Minibinder design against a Salinimonas YqcC family protein

The starting design is a 63-residue minibinder that sets its two helices and first strand against a YqcC family protein from Salinimonas. Its structures and every outcome below come from computational prediction, with no experimental check.

Target sequence: MLYCAANYHQTIFCVPDKAFIQNQLTKIEQYLKQENLWSAKVPSDAAMSSATPFAADAMPFEQWLQFIYIPKMRDYLAQNDWVPDNMQVAPMAHEVFASNHLTLTHLLMTLDNLSRAKND

Starting binder sequence: QKISKLFFFSGLGFVEIEPGELSKEEIKRKVEELERILEEYGPRYPSELKKMIRDFIKILKNQ

The predicted pose of the binder on its target:
Amino acid sequence: MLYCAANYHQTIFCVPDKAFIQNQLTKIEQYLKQENLWSAKVPSDAAMSSATPFAADAMPFEQWLQFIYIPKMRDYLAQNDWVPDNMQVAPMAHEVFASNHLTLTHLLMTLDNLSRAKND
Amino acid sequence: QKISKLFFFSGLGFVEIEPGELSKEEIKRKVEELERILEEYGPRYPSELKKMIRDFIKILKNQ
Repeated sequence: MLYCAANYHQTIFCVPDKAFIQNQLTKIEQYLKQENLWSAKVPSDAAMSSATPFAADAMPFEQWLQFIYIPKMRDYLAQNDWVPDNMQVAPMAHEVFASNHLTLTHLLMTLDNLSRAKND
Repeated sequence: QKISKLFFFSGLGFVEIEPGELSKEEIKRKVEELERILEEYGPRYPSELKKMIRDFIKILKNQ
């Protein structure tokens, strides 16, 4: 889902918008369910409060995606115009799954790429 | 170097820090926590994440 508009010079331009990002989160959720990576059991309060990156001490990476990443991203987008800066989630997905679940890794990579500033 | 926000989903990622937001003691505890995480869990993390953590430690120590 890209927002496309014409300016007064009739130049067409397209950019991703928040709806595109929400759809990416939905695709990640659907993939986790389709591939039997979606858990019916909620992690303990202690696991949900892990201070370790990706909660690596407390839950599998796919449960971190399900119970922490997706809900927190949706909450963030409800209060902000865009994704957080400098996300690096796809490298972790590659570390965990290697060449398995590349569709998931690519969906995460798309969001990571949108999180980078367009400078320099 | 500019600090970039990350979501700490259960303590992960980078947090944007404003001057004076953390006390010296809070900074010290956060640095110790991050250094412990690198030592204990570093072998399980991609190099990109370890670099982000090391950069964040550097920024915190310069506060």

The binder's Ile37, Tyr41, Tyr45 and Leu49 gather around the target loop from Thr52 to Asp57. Binder Pro46, Glu48 and Met52 meet the target between Gln88 and Glu95. On and just after the first strand, binder Leu6 rests on target Asn86, Phe7 on Met73 and Pro84, and Leu12 on Trp64. This design is the first lead.

Mutant 1. Changing Pro46 to Lys is predicted to impair binding. The proline, in the loop between the binder's helices, lies against target Pro91, Met92 and Glu95. The mutant cannot be placed with confidence, but a flexible, charged chain probably replaces that compact, rigid ring poorly.

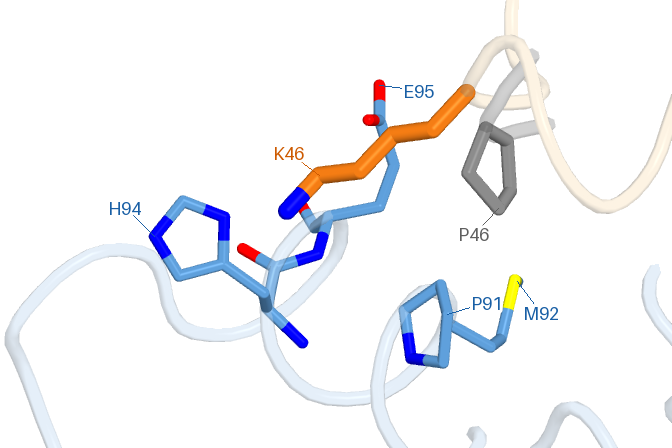
Pro46 to Lys laid onto the earlier pose by target Pro91, Met92 and Glu95, with the old side chain gray, the new one orange and target residues blue. Each close-up shows one of several predicted models, with close polar atoms joined by dashes; the text follows the consensus of the predictions, so the two can differ.

Mutant 2. Ser4 to Glu with Glu48 to Lys is a predicted loss. In the current lead, Ser4 grazes target Asp85, and Glu48, in the second helix, rests on target Pro91. No reliable pose emerges. An acid near Asp85 or the charge reversal at 48 could be responsible.

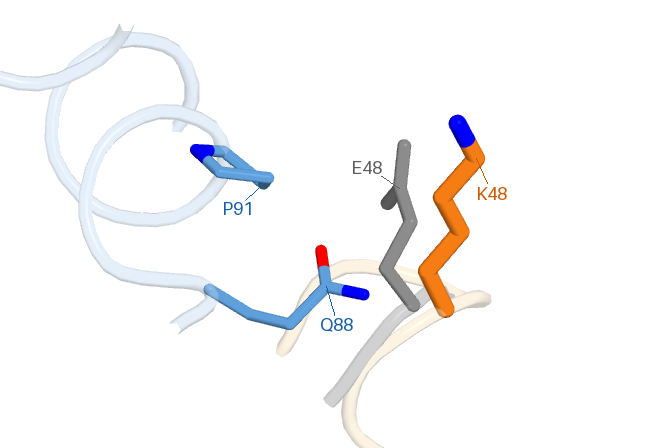
Glu48 to Lys laid onto the earlier pose by target Gln88 and Pro91.

Mutant 3. Phe7 to His plus Tyr45 to Leu is predicted to be harmful. Tyr45 hydrogen-bonds to the target's Pro53 backbone and covers Pro53, Ala56 and Met92. Leucine has neither its hydroxyl nor its flat ring, and histidine is more polar than the Phe7 it replaces. The pose is uncertain, and the two effects cannot be separated.

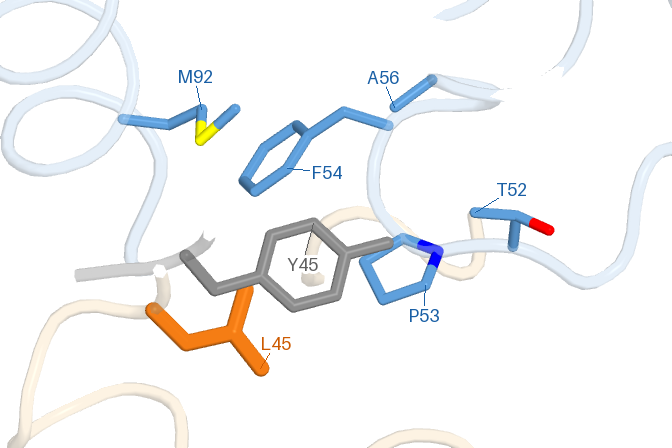
Tyr45 to Leu with target Pro53, Ala56 and Met92.

Mutant 4. Phe9 to Asn with Tyr45 to Phe is predicted to be harmless, though no advance. Phe45 gives up the hydrogen bond but keeps the same packing, suggesting that the ring matters more than the hydroxyl. Phe9 had no stable contact, and Asn9 only brushes target Tyr76, Pro84 and Asp85. The binder shifts, bringing its Ile37 onto target Thr52 and its Tyr41 onto Ala56.

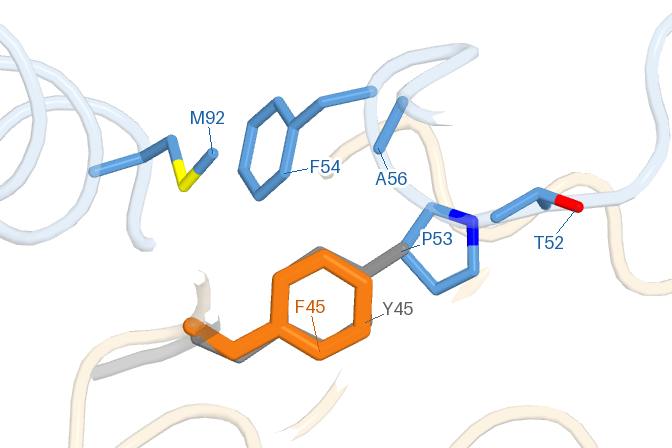
Tyr45 to Phe with target Pro53, Ala56 and Met92.

Mutant 5. Tyr41 to Lys brings a large predicted loss. This tyrosine in the first helix lies across target Thr52 and Asp57. Lysine could in principle pair with the aspartate, yet no dependable pose is found. The ring's broad surface seems more useful than a complementary charge.

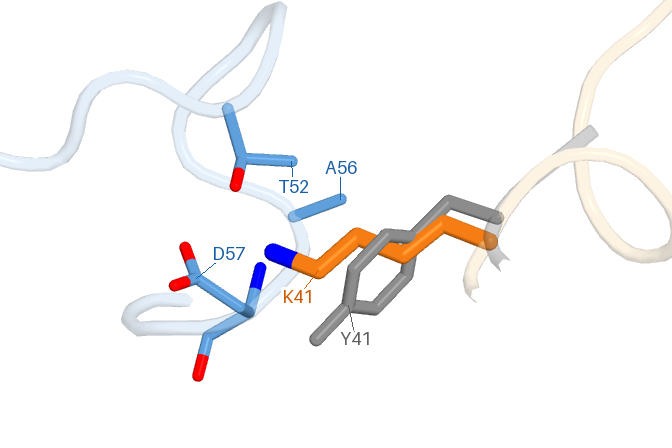
Tyr41 to Lys laid onto the earlier pose by target Thr52, Ala56 and Asp57.

Mutant 6. Tyr41 to Asn is also predicted to be very harmful, and the binder's placement is again uncertain. A short, neutral amide fails as lysine does, which points to the missing ring as the shared cause.

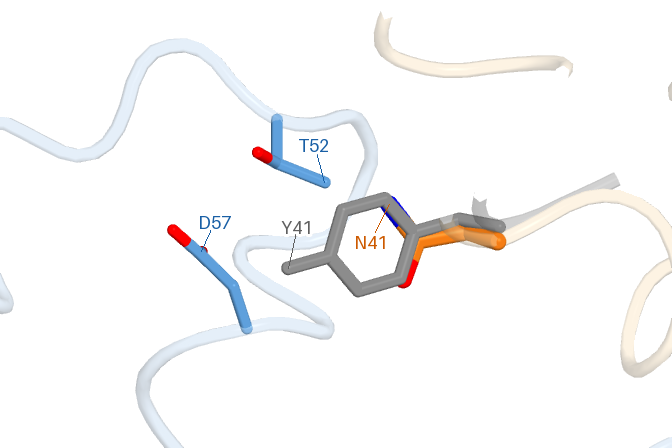
Tyr41 to Asn laid onto the earlier pose by target Thr52 and Asp57.

Mutant 7. Leu6 to Met and Ser10 to Thr leave predicted binding about level. Met6 lets go of target Asn86. In the loop after the first strand, Ser10 only skimmed the target, whereas Thr10 hydrogen-bonds through its backbone to target Trp64. The changes may offset each other or both be minor.

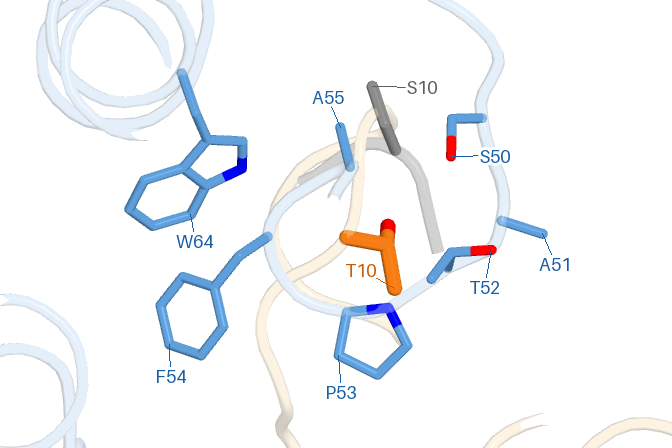
Ser10 to Thr with target Ser50 through Ala55 and Trp64.

Mutant 8. Phe9 to Asn with Gly11 to Ala is predicted to be neutral. Neither residue at 9 holds a lasting contact, and both residues at 11 just graze target Pro53. Binder Tyr41 adds target Ala56. In this pose, the edited positions seem too loosely engaged to matter much.

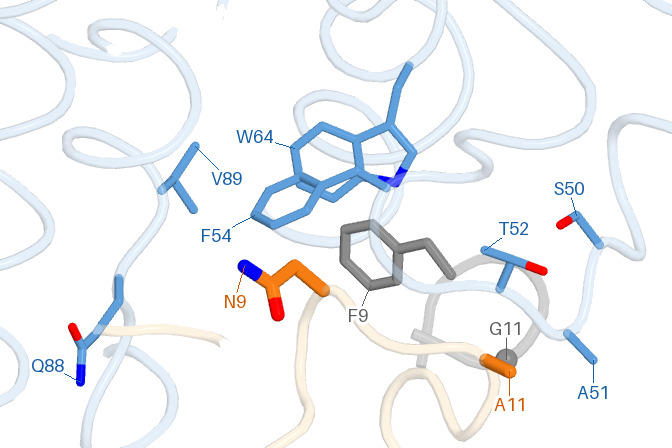
Phe9 to Asn and Gly11 to Ala near target Ser50, Phe54 and Trp64, with the old binder laid onto the new pose.

Mutant 9. Leu6 to Tyr together with Ile53 to Ala is predicted to impair binding. Leu6 sat on target Asn86, while Ile53, in the second helix, hardly reached target Pro53. Without a trustworthy pose the cause stays open: tyrosine may crowd the interface, or alanine may loosen the binder's own core.

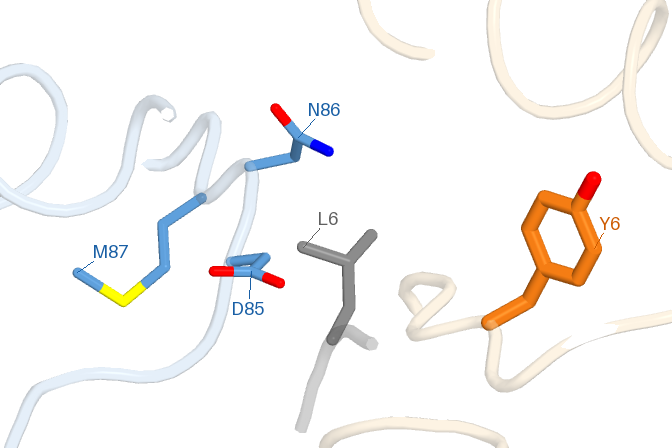
Leu6 to Tyr laid onto the earlier pose by target Asp85, Asn86 and Met87.

Mutant 10. Phe7 to His with Met52 to Arg is predicted to improve binding. Met52 only leaned on target Gln88. Arg52 keeps that contact and hydrogen-bonds to Gln88 and the Asn86 backbone, as suits a long donor at a polar patch. His7 leaves target Met73 and Pro84, and the binder shifts so that its Phe9 meets Pro84, Ile37 meets Thr52 and Tyr41 meets Ala56. Arginine is a plausible source of the gain, but neither edit is tested alone. Both carry forward in the new lead.

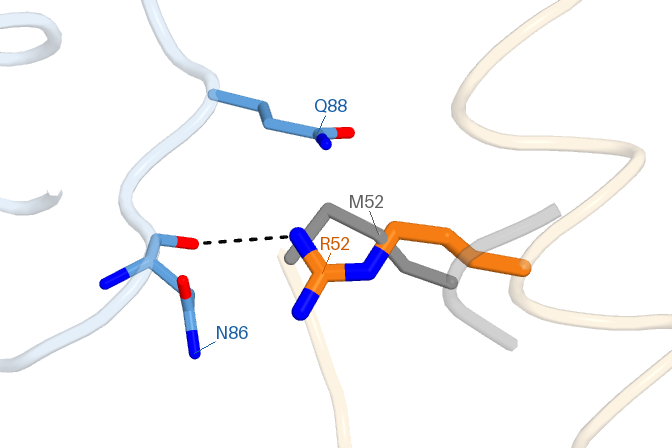
Met52 to Arg with target Asn86 and Gln88.

Mutant 11. Leu12 to Lys with Tyr41 to Asp is a predicted loss against the current lead. Leu12 no longer has a steady partner, whereas Lys12 reaches target Ser49, and the binder's first strand gains contacts with target Pro53, Phe54 and Trp64. Asp41, however, scarcely touches Thr52 and Asp57, where tyrosine packed. Losing the ring and putting an acid beside Asp57 probably outweighs the new contacts.

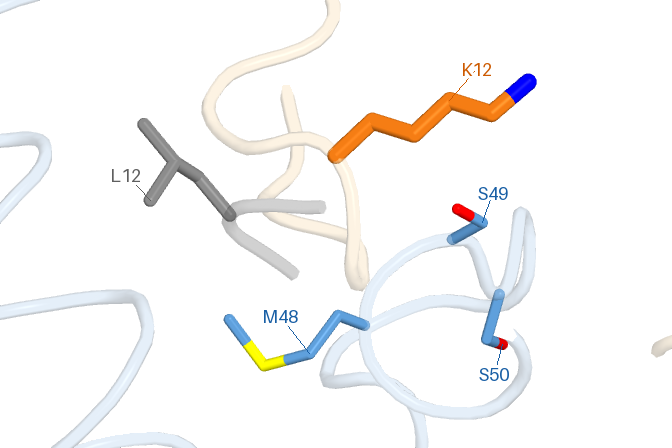
Leu12 to Lys by target Met48, Ser49 and Ser50, with the old binder laid onto the new pose.

Mutant 12. Leu12 to Lys alone gives a large predicted gain, which implicates Asp41 in the previous loss. Lys12 lies against target Ser49, a polar spot that may suit it better than leucine. The wider rearrangement probably matters more. Binder Phe8 settles on target Pro53, while Phe9 leaves Pro84, bonds backbone to backbone with Phe54 and packs against Trp64. Binder Ile37 slips off Thr52. This mutant becomes the current lead.

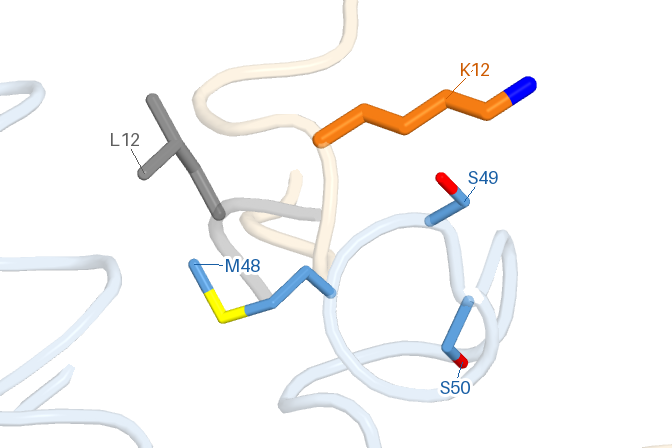
Leu12 to Lys on its own by target Met48, Ser49 and Ser50, with the old binder laid onto the new pose.

Mutant 13. Gln1 to Asn with Ser10 to Asn is predicted to impair binding severely. Position 1 has no stable contact either way. In the current lead, Ser10 sits on target Ala51, with its side chain hydrogen-bonded to the Ser50 backbone and its own backbone to Trp64. Asn10 loses the Ser50 bond, and neighboring Phe9 comes off target Met73.

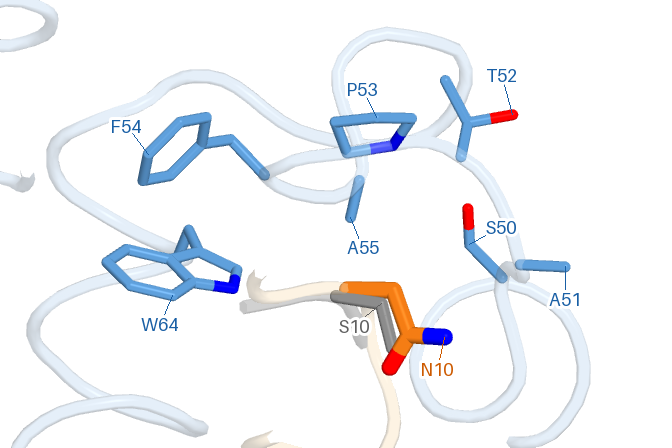
Ser10 to Asn with target Ser50, Ala51 and Trp64.

Mutant 14. Ser10 to Asn with Gly11 to Ala is another large predicted loss. Ala11 keeps glycine's backbone bond to target Ser50 and adds packing from Met48 to Ser50, and binder Tyr45 gains Phe54. But Asn10 again lacks serine's side-chain bond. Binder Phe9 also loses Met73, Glu48 loses Pro91, and Arg52 drops its bond to Asn86. Any benefit from alanine falls short.

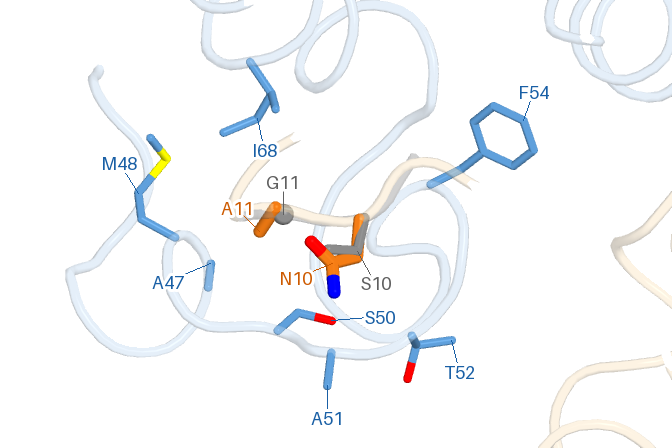
Ser10 to Asn and Gly11 to Ala with target Met48, Ser50, Ala51 and Thr52.

Mutant 15. By itself, Ser10 to Asn is predicted to be very harmful, enough to account for the previous two results. The bond to target Ser50 disappears, as does binder Phe9's contact with Met73. The site seems to fit a small hydroxyl, with the larger amide nudging the strand out of place. Threonine was tolerated, but only in the earlier pose.

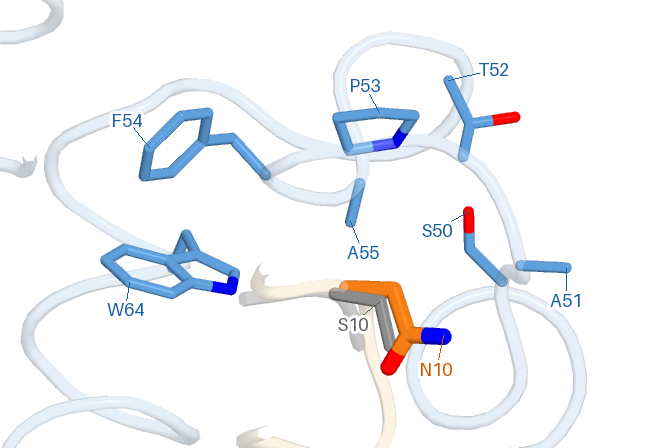
Ser10 to Asn on its own with target Ser50, Ala51 and Trp64.

Mutant 16. Phe9 to Ala with Arg44 to Lys produces a heavy predicted loss. In the first helix, Lys44 preserves arginine's hydrogen bond to the target's Ala56 backbone. Phe9 fills a hydrophobic pocket of target Trp64, Tyr69, Met73, Met87 and Val89. Alanine retains only Trp64 and the backbone bond to Phe54, making it the likelier cause.

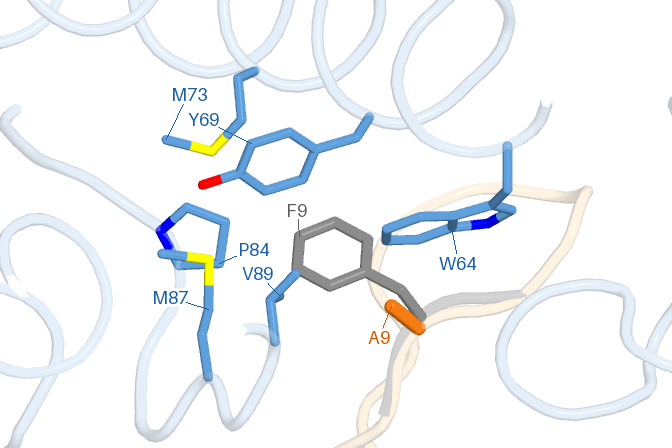
Phe9 to Ala with target Trp64, Tyr69, Met73, Met87 and Val89.

Mutant 17. Phe9 to Ala alone is predicted to impair binding sharply, so the loss does not need Lys44. As in mutant 16, binder Phe14 moves onto target Tyr69, Lys72 and Met73, apparently without making up for the emptied pocket. Phe9 could be replaced in mutants 4 and 8, presumably because it was not yet seated there.

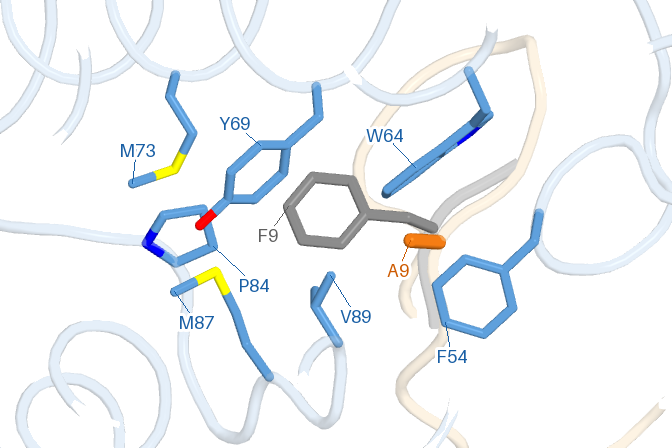
Phe9 to Ala on its own with target Phe54, Trp64, Tyr69, Met73, Met87 and Val89.

The best design is mutant 12, which carries Phe7 to His, Leu12 to Lys and Met52 to Arg. It is predicted to bind far better than the start, with a confidently modelled interface.

Final binder sequence: QKISKLHFFSGKGFVEIEPGELSKEEIKRKVEELERILEEYGPRYPSELKKRIRDFIKILKNQ

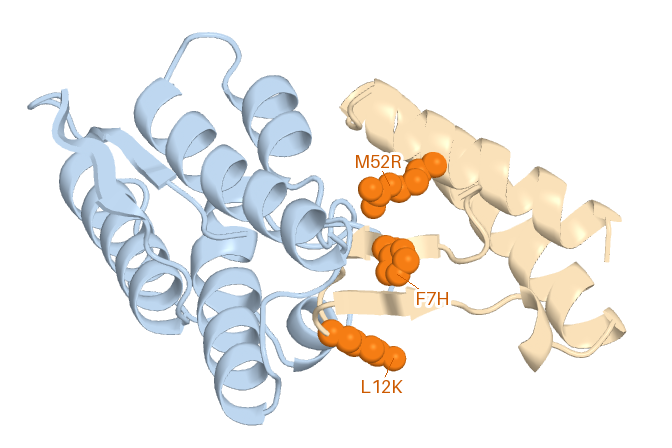
The whole final complex, with the target pale blue, the binder pale orange and the side chains that differ from the start as orange spheres.

The predictions favor a binder that grips the target's Ser49 to Asp57 loop and fills the hydrophobic pocket by Trp64. At the end of the binder's first strand, that means a large aromatic at 9 for the pocket, serine at 10 for the Ser50 backbone, and lysine rather than leucine at 12 beside Ser49. Backbone hydrogen bonds from Phe9 and Gly11 pin this stretch, while Phe8 and Phe14 cover target Pro53 and Pro84.

On the binder's helical side, the predictions favor tyrosine at 41 over target Thr52 and Asp57, an aromatic ring at 45 over Pro53, and proline at 46 against Pro91 and Met92. Binder Ile37 and Leu49 add nonpolar packing, and Arg44 bonds to the target's Ala56 backbone. A long hydrogen-bond donor at 52 appears to suit target Asn86 and Gln88. The edits to avoid are lysine, asparagine or aspartate at 41, lysine at 46 and, once the strand is seated, asparagine at 10 or alanine at 9.